Client: The target is the sensor domain-containing protein of a LacI/GalR-like transcriptional regulator from Actinomycetes. What sort of site does the binder, a nanobody, sit on?

Target sequence: MLIDPANDPPPGVPSVAAANWQGGMAATEHLVGLGHRRIAVIGGPGRTARDGGRVAGYRSAMAAAGLPVPSAYVRYGEISEAGARHRMGALLDLPEPPTAVFVCSDQMVPGVYRAVRGRGLRVPRDISVVGFDDLPQARWITPALTTVRQPLSEMAGAALRTLLRLMTGEVPEAIRTELSTRLMVRSSTAPPHHAPL

Starting nanobody: QVQLVESGGGLVQAGGSLRLSCAASGFTLSDYSTAWFRRAPGKEREFVAYIHTKTGTTEYTDSVKGRFTISRDHAKNTVSLQMNSLRPEDTAVYYCAKYYRERRIPEMYWGQGTRVTVSA

Folding the sequences together gives this model.
Amino acid sequence: MLIDPANDPPPGVPSVAAANWQGGMAATEHLVGLGHRRIAVIGGPGRTARDGGRVAGYRSAMAAAGLPVPSAYVRYGEISEAGARHRMGALLDLPEPPTAVFVCSDQMVPGVYRAVRGRGLRVPRDISVVGFDDLPQARWITPALTTVRQPLSEMAGAALRTLLRLMTGEVPEAIRTELSTRLMVRSSTAPPHHAPL
Amino acid sequence: QVQLVESGGGLVQAGGSLRLSCAASGFTLSDYSTAWFRRAPGKEREFVAYIHTKTGTTEYTDSVKGRFTISRDHAKNTVSLQMNSLRPEDTAVYYCAKYYRERRIPEMYWGQGTRVTVSA
């Protein structure tokens, strides 16, 4: 079990920083795989390892796909519905608005949905949305939210297995963290709508 | 068996340079993407740099852009992190990680880390 992410755990213990980065990669790769080219990200206050890792994952996936990341497509701010609504509105008002957005916390998604609807647009028809956390409301918000799940119990199990191996004196080798970060695909993403392009 | 080994850490004065290396055995670089992470004393772990092993596309965290360069040597099956203009804030344990995405569940493989200390 991970005791404290601020401490440096033994080699091979699952890392929250890696899971945040992988989750940002997975969310963005999903949107790229659907054919989106103009993909924005809404992060938290920025500069935290959590939010920085998720945005870094987004940037890594965009770079791997050869897609540009205009500075206007990266928005930071407090994790709140009102703040997210404001930032999504700014994205929608751009001369070339994104067709999809990665929202780094599910807590912000209701604000994003409100901004989209307030402009007469629909998720996913006009704007695809991916969240992060897989909070309970992801299942019942309308449309149901495609989002990244980070199962903590599976990460703790991998850490325990790693610790037990070290305690038995096994020769160190590359330590596999069983990746439990998954994209939970629901109803908030679709291929880009031809007409809005 | 899959094995990742970091090397190249050490003590260096501010403004100096170090080159970290991540050697992989038991697989080829073309099957994975590689990332470097670091953990400074008393701070949160953070992403540092990424290279897509097949395409060579890279990404860096803002605090190291222009100072650090990630690269690969396909012949040696290694990924390197050249760290120039080092600052005391770069003091950390540096970890190499391989991102494996050919399975239904993506996996990360980790090395044991190499310590970098930058003295003022």
């Amino acid at each position: 079990m991970l005791i404290d992410p601020a401490n440096d755990p033994p080699p091979g213990v699952p890392s929250v920083a890696a899971a945040n980065w992988q989750g940002g990669m997975a969310a963005t790769e999903h949107l790229v795989g659907l054919g989106h080219r103009r993909i924005a990200v809404i992060g938290g206050p920025g500069r935290t390892a959590r939010d920085g890792g998720r945005v870094a994952g987004y940037r890594s996936a965009m770079a791997a796909a050869g897609l540009p990341v205009p500075s206007a497509y990266v928005r930071y701010g407090e994790i709140s519905e009102a703040g997210a609504r404001h930032r999504m509105g700014a994205l929608l008002d751009l001369p070339e608005p994104p067709t999809a957005v990665f929202v780094c916390s599910d807590q912000m998604v209701p604000g994003v949905y409100r901004a989209v609807r307030g402009r007469g647009l629909r998720v996913p028809r006009d704007i695809s949305v991916v969240g992060f956390d897989d909070l309970p409301q992801a299942r019942w918000i309308t449309p149901a939210l495609t989002t990244v799940r980070q199962p903590l119990s599976e990460m703790a199990g991998a850490a325990l297995r790693t610790l037990l191996r070290l305690m038995t004196g096994e020769v160190p080798e590359a330590i596999r963290t069983e990746l439990s970060t998954r994209l939970m695909v629901r109803s908030s993403t679709a291929p880009p709508h031809h007409a809005p392009l | 068996q899959v094995q990742l080994v970091e090397s190249g850490g050490g003590l260096v004065q501010a403004g100096g340079s170090l080159r970290l290396s991540c050697a992989a055995s038991g697989f080829t670089l073309s099957d994975y993407s590689t990332a470097w992470f670091r953990r400074a004393p008393g701070k949160e772990r953070e992403f540092v740099a990424y290279i897509h092993t097949k395409t060579g596309t890279t990404e860096y965290t803002d605090s190291v852009k222009g100072r650090f360069t990630i690269s690969r040597d396909h012949a040696k099956n290694t990924v390197s992190l050249q760290m120039n203009s080092l600052r005391p804030e770069d003091t950390a344990v540096y970890y190499c990680a391989k991102y494996y995405r050919e399975r239904r569940i993506p996996e990360m493989y980790w090395g044991q880390g190499t310590r970098v200390t930058v003295s003022a």

Consultant: The site spans a helical surface, with target Trp21, Gln22, Met25 and Glu29 on one stretch and Ser60, Ala63 and Ala64 on another, plus a loop and strand from Arg176 onward. Numbering is sequential along each chain, without antibody conventions. All structures and binding effects here are computed, and only experiments could confirm them. Each mutant is compared with the template, meaning the best design so far.

Client: Pick the word for the binding of the nanobody's Met108→Tyr mutant: stronger or weaker?

Consultant: Much weaker, by prediction. Met108, in CDR3, rests against target Ala18, Trp21 and Gln22, and its backbone hydrogen-bonds to that of target Thr177. The mutant has no reliable pose, but a rigid ring may fit poorly where methionine can bend.

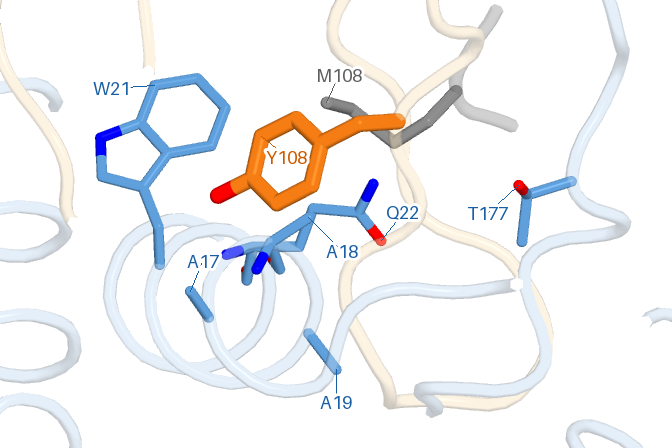
Met108→Tyr overlaid on the template's pose near target Ala18, Trp21 and Gln22, with the old side chain gray, the new one orange and target residues blue. Dashes in these pictures mark polar contacts in a single prediction; the discussion ignores those that don't recur across predictions.

Client: Quick check on Met108→Asn: gain, loss or wash?

Consultant: A large predicted loss, with no dependable placement on the target. Asparagine is short and polar, so it probably cannot replace methionine's nonpolar contact with target Ala18 and Trp21.

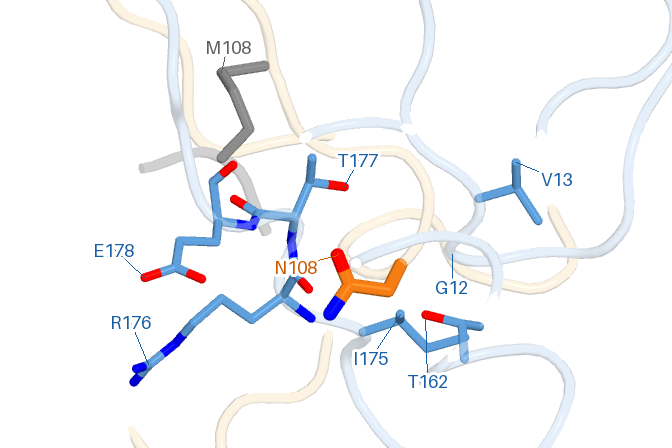
Met108→Asn overlaid on the template's pose, with target Ile175, Arg176 and Thr177.

Client: Would Thr57→Val/Met108→Val be worth keeping for binding?

Consultant: No, predicted binding falls steeply, and the pose is uncertain. In the template, CDR2's Thr57 lies against target Ala63 and Ala64. Valine keeps its shape there but shortens the reach of position 108 toward target Trp21. The previous mutants make 108 the likelier cause, though this pair cannot establish that.

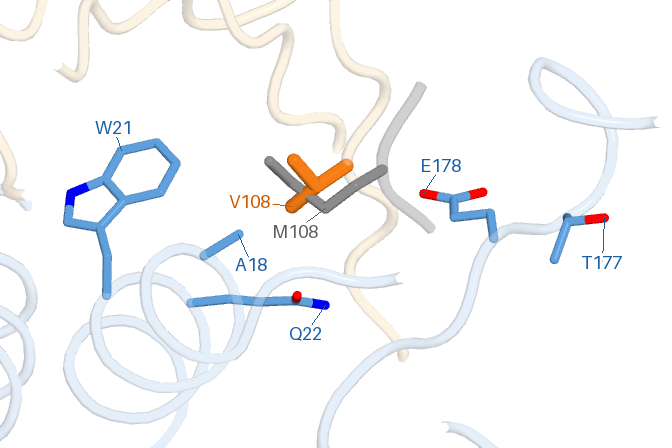
Met108→Val with target Ala18, Trp21 and Gln22.

Client: Could Tyr99→Gly/Arg103→Lys weaken the interaction?

Consultant: Yes, it is expected to weaken it greatly, and no trustworthy complex emerges. Glycine removes the CDR3 ring that covers target Trp21, Gln22 and Met25, while lysine keeps a positive charge at a position close to target Arg176. Losing the ring seems the bigger disturbance, but the two changes come together.

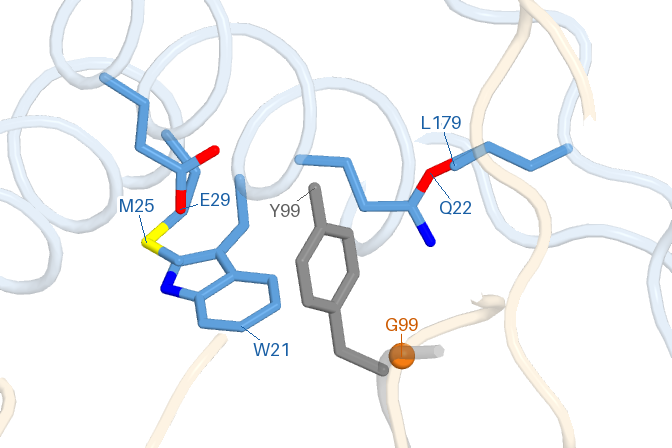
Tyr99→Gly overlaid on the template's pose, with target Trp21, Gln22 and Met25.

Client: Would you expect Tyr99→Phe/Glu107→Leu to loosen the binder's hold?

Consultant: Yes, the modelled hold loosens sharply, leaving no reliable pose. Phenylalanine keeps the ring at 99 without its hydroxyl, and leucine cannot make Glu107's salt bridge to target Arg176. Either change, or both, could be responsible.

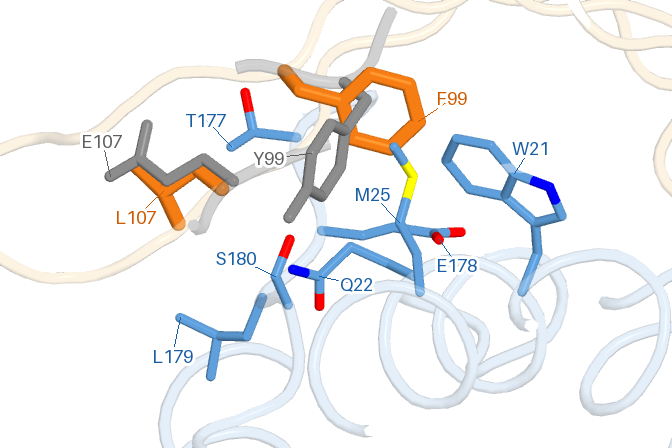
Tyr99→Phe/Glu107→Leu with target Trp21, Gln22, Met25 and Glu178.

Client: Say Tyr99→Gly goes in alone. Gain, loss or no real change?

Consultant: A large computed loss, again without a credible pose. This change is therefore damaging by itself, probably because glycine has no side chain to cover target Trp21 and Met25, and it may also make CDR3 floppier.

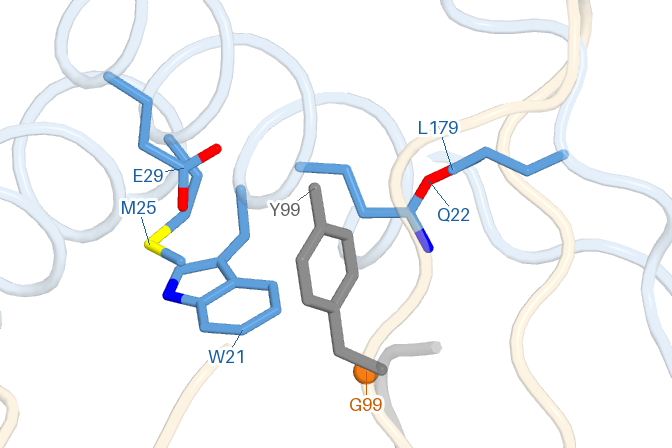
Tyr99→Gly overlaid on the template's pose, with target Trp21, Met25 and Glu29.

Client: Stronger or weaker with Tyr50→Ser/Arg103→Glu?

Consultant: Far weaker in the prediction, with the binder's position unresolved. CDR2's Tyr50 contacts target Trp21, Met25 and Ser60, a spread too wide for serine. Glutamate at 103 should in principle ease repulsion from target Arg176, so I suspect the missing ring, although neither change is isolated.

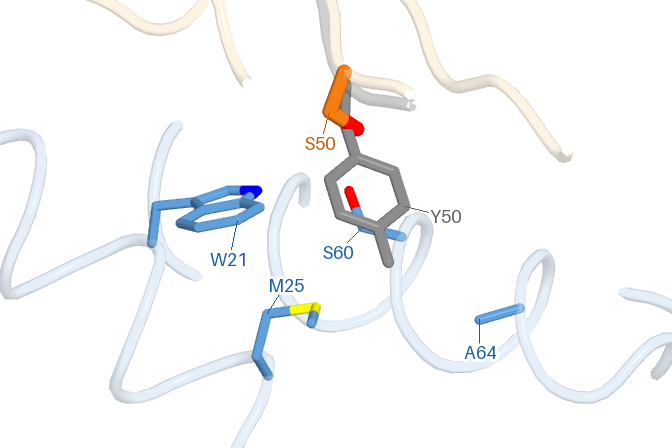
Tyr50→Ser overlaid on the template's pose, with target Trp21, Met25 and Ser60.

Client: And Glu107→Ser: gain, loss or wash?

Consultant: A predicted gain, and this mutant becomes the template. Serine gives up the salt bridge to target Arg176 and only grazes target Gln22 and Ser180. Elsewhere, binder Tyr99 gains a hydrogen bond to target Glu29, and binder Thr57 one to the backbone of target Ala63. Framework Phe37 and Trp110 lose contact with target Ala17 and Ser15, respectively. A small residue may let CDR3 settle better, outweighing the lost charge pair.

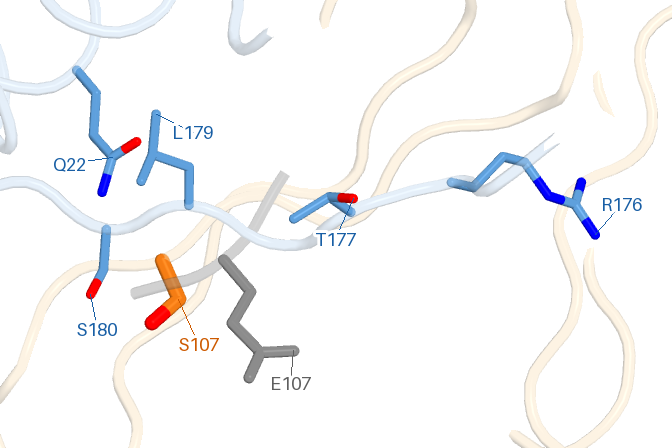
Glu107→Ser with target Gln22, Arg176 and Ser180.

Client: If Tyr99→Trp were adopted, would it be worth keeping?

Consultant: No, computed binding declines severely, and no convincing pose remains. Tyr99 now touches target Trp21, Gln22, Met25 and Glu29 and hydrogen-bonds to the last. Tryptophan is also aromatic, but it lacks the hydroxyl and may be too broad for this space.

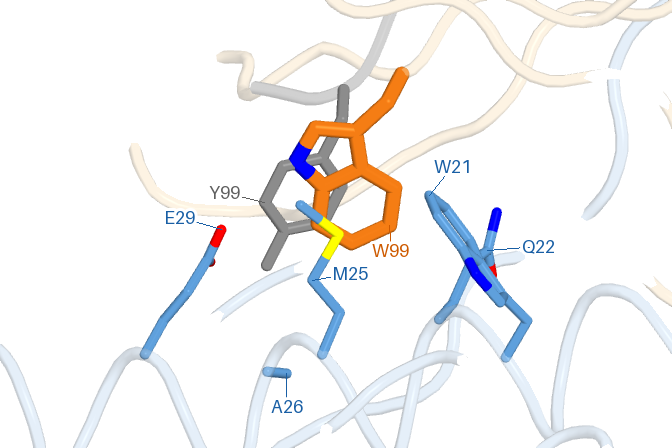
Tyr99→Trp with target Trp21, Gln22, Met25 and Glu29.

Client: Could Thr55→Leu/Thr57→Phe weaken the interaction?

Consultant: Yes, by a wide predicted margin, with no well-defined complex. Binder Thr55 only brushes target Ala64, whereas Thr57 sits against target Ala63 and bonds to its backbone. A bulky ring at the closer position could crowd that helix, though both residues grow here.

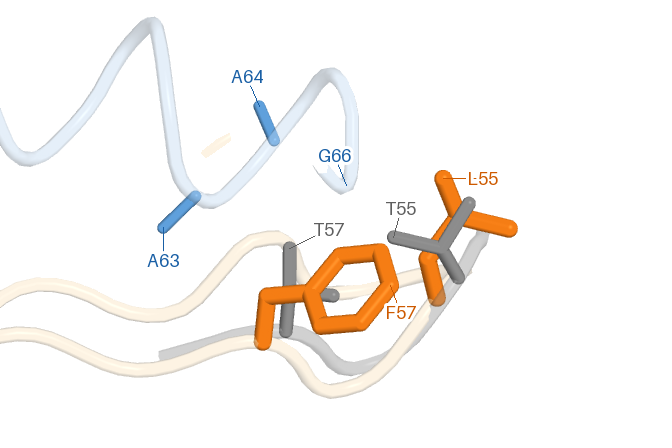
Thr55→Leu/Thr57→Phe with target Ala63, Ala64 and Gly66.

Client: Would Glu59→Leu loosen the hold?

Consultant: Yes, the predicted hold is much looser and the pose unreliable. Binder Glu59 lies against target Arg59 and Ser60. Both are polar, and leucine may cover them without offering a hydrogen-bond partner in return.

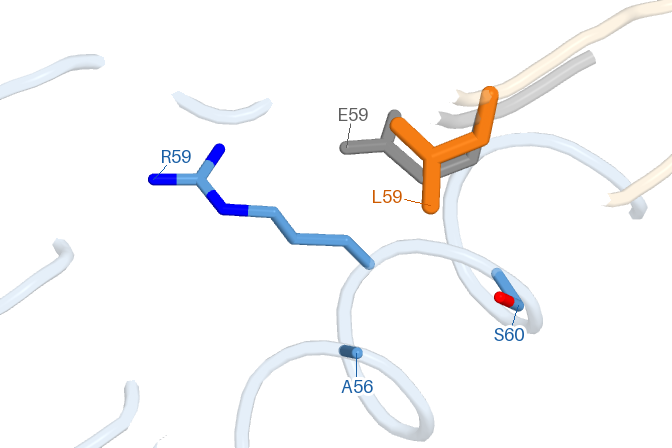
Glu59→Leu with target Ala56, Arg59 and Ser60.

Client: Say we put Thr57→Ala into the binder. Gain, loss or no real change?

Consultant: A large predicted gain, so Ala57 joins Ser107 in the template. Alanine still touches target Ala63 but loses the hydrogen bond to its backbone. The contacts alone do not explain the improvement; perhaps a smaller side chain lets CDR2 sit more comfortably against the helix.

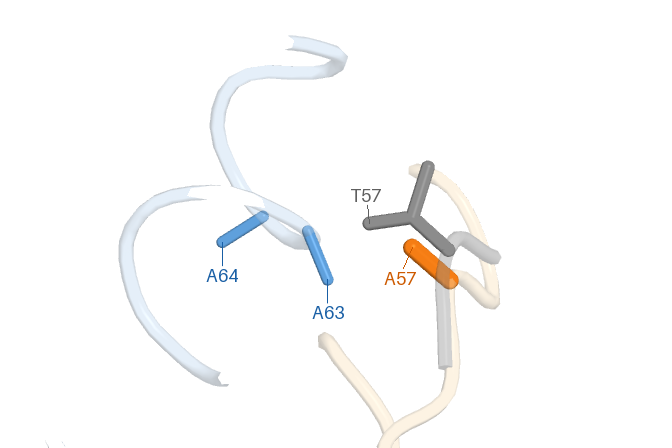
Thr57→Ala with target Ala63 and Ala64.

Client: Which word fits Tyr99→Met: stronger or weaker?

Consultant: Weaker, and greatly so in the model. Methionine keeps contact with target Trp21 and Met25, and binder Phe37 regains target Ala17, but the hydrogen bond to target Glu29 disappears. Taken with the other mutants at 99, this suggests the site suits tyrosine's combination of ring shape and polar tip.

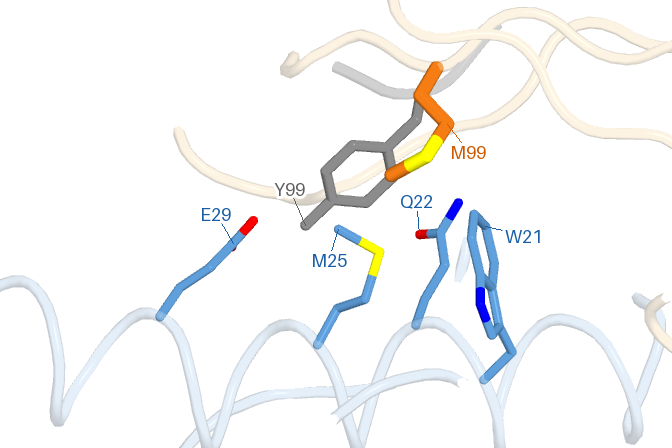
Tyr99→Met with target Trp21, Met25 and Glu29.

Client: Quick check on Arg101→His/Tyr109→Asp: gain, loss or wash?

Consultant: A predicted loss. At 101, the salt bridge to target Glu29 becomes a hydrogen bond, while Asp109 keeps contact with target Arg176 and adds a salt bridge. The pose shifts: binder Trp110 gains contact and a backbone bond with target Ile175, and binder Tyr99 loses its bond to Glu29. The losses around Glu29 may outweigh the additions, but neither change can be blamed alone.

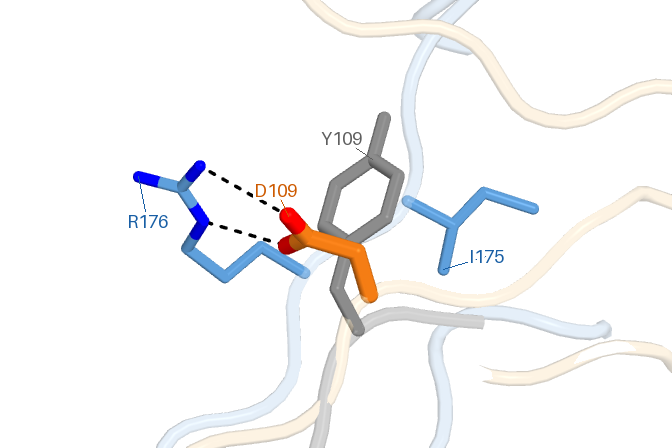
Tyr109→Asp with target Ile175 and Arg176.

Client: Would His52→Ala/Ile105→Met be worth adopting?

Consultant: Not especially; predicted binding hardly moves, so the template stays. Alanine touches target Ala64 as histidine does. Met105 reaches target Arg182, where isoleucine only skims Ser180 and Thr181, and binder Asp62 gains a salt bridge to target Arg47. Extra contacts do not necessarily improve a design.

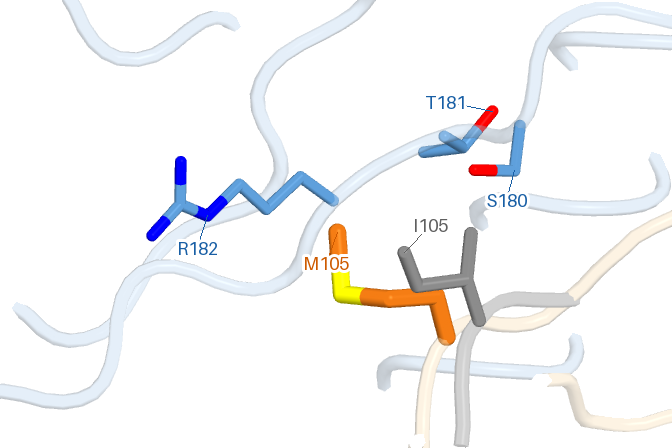
Ile105→Met with target Ser180, Thr181 and Arg182.

Client: Could Glu59→Thr/Pro106→Ser weaken the interaction?

Consultant: Unlikely; it is predicted to strengthen it, and both changes enter the template. Thr59 gives up contact with target Arg59 but stays against target Ser60 and hydrogen-bonds to it. Ser106 trades proline's contact with target Ala26 for backbone hydrogen bonds to target Gln22 and Thr181. Binder Arg104 also pairs backbones with target Leu183, Tyr100 bonds to target Glu178, and Arg101 settles against target Glu29. Removing proline frees a backbone NH and may help CDR3 align with the target strand, but the credit belongs to the pair.

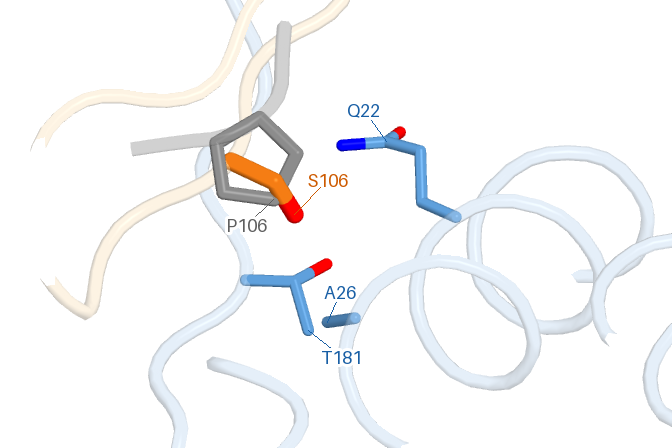
Pro106→Ser with target Gln22, Ala26 and Thr181.

Client: Would you expect Tyr100→Lys to loosen the hold?

Consultant: No, the computed hold is about the same, and the template keeps tyrosine. Lysine loses the hydrogen bond to target Glu178 and scarcely reaches it, despite their opposite charges. Binder Ser107 also loses its bond to target Ser180, so these bonds may contribute little.

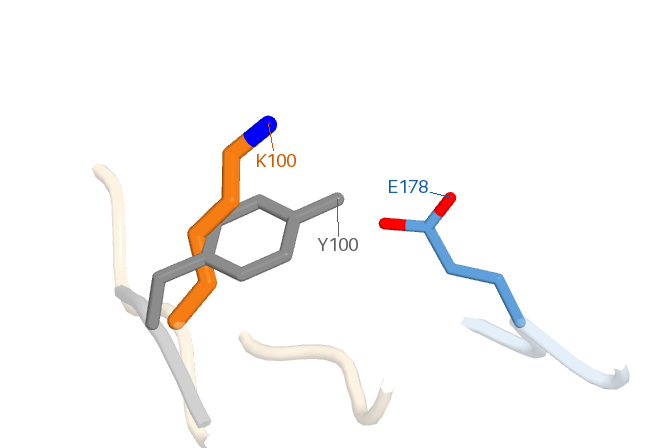
Tyr100→Lys with target Glu178.

Client: Say Thr55→Leu goes in alone. Gain, loss or no real change?

Consultant: No real change is predicted, and Thr55 stays. Either side chain makes only glancing contact with target Ala64. That points toward phenylalanine as the trouble in Thr55→Leu/Thr57→Phe, although the templates differ.

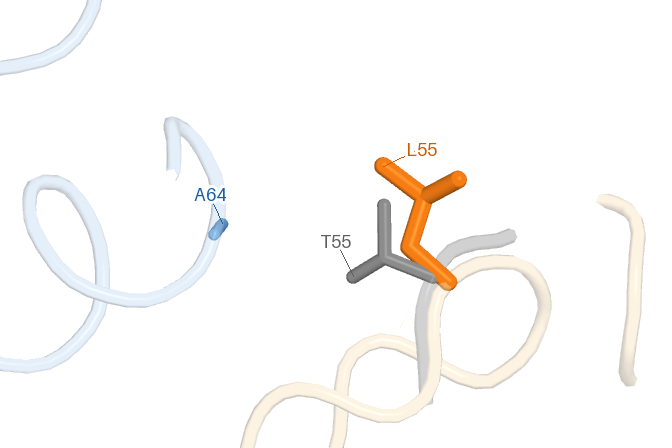
Thr55→Leu with target Ala64.

Client: Which design comes out best overall?

Consultant: The one carrying Thr57→Ala/Glu59→Thr/Pro106→Ser/Glu107→Ser. It is predicted to bind far better than the starting nanobody, and its interface is modelled with confidence.

Its sequence: QVQLVESGGGLVQAGGSLRLSCAASGFTLSDYSTAWFRRAPGKEREFVAYIHTKTGATTYTDSVKGRFTISRDHAKNTVSLQMNSLRPEDTAVYYCAKYYRERRISSMYWGQGTRVTVSA

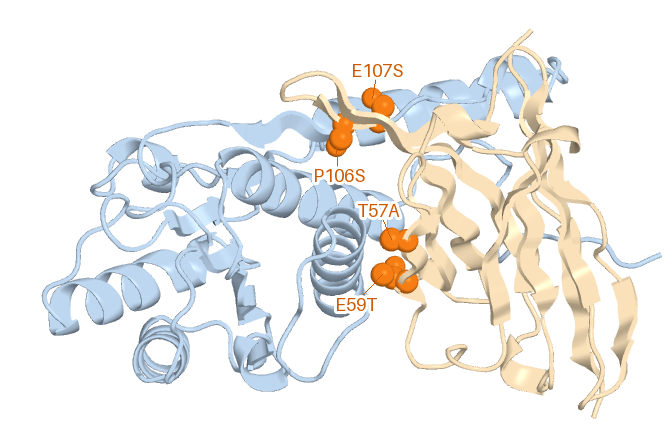
The whole final complex, with the target pale blue, the binder pale orange and side chains that differ from the start as orange spheres.

Client: So what does this target want from a binder?

Consultant: The predictions favor a nonpolar cover over target Trp21, supplied by binder Ala35, Phe37, Phe47, Tyr50, Tyr99 and Met108. Flexible methionine suits 108, and tyrosine suits 99, where it joins the positive Arg101 in engaging target Glu29. Around that core they favor small residues: alanine at 57 against target Ala63, serine at 107 and, as a pair, threonine at 59 bonding to target Ser60 with serine at 106 pairing its backbone with the target strand. Binder positions 52, 55, 100 and 105 appear more tolerant.

They argue against replacing Tyr99 or Met108, or putting leucine at 59. Less certainly, since the evidence comes from paired changes, they also disfavor a bulky ring at 57, a small residue at 50 and giving up the salt bridge to target Glu29.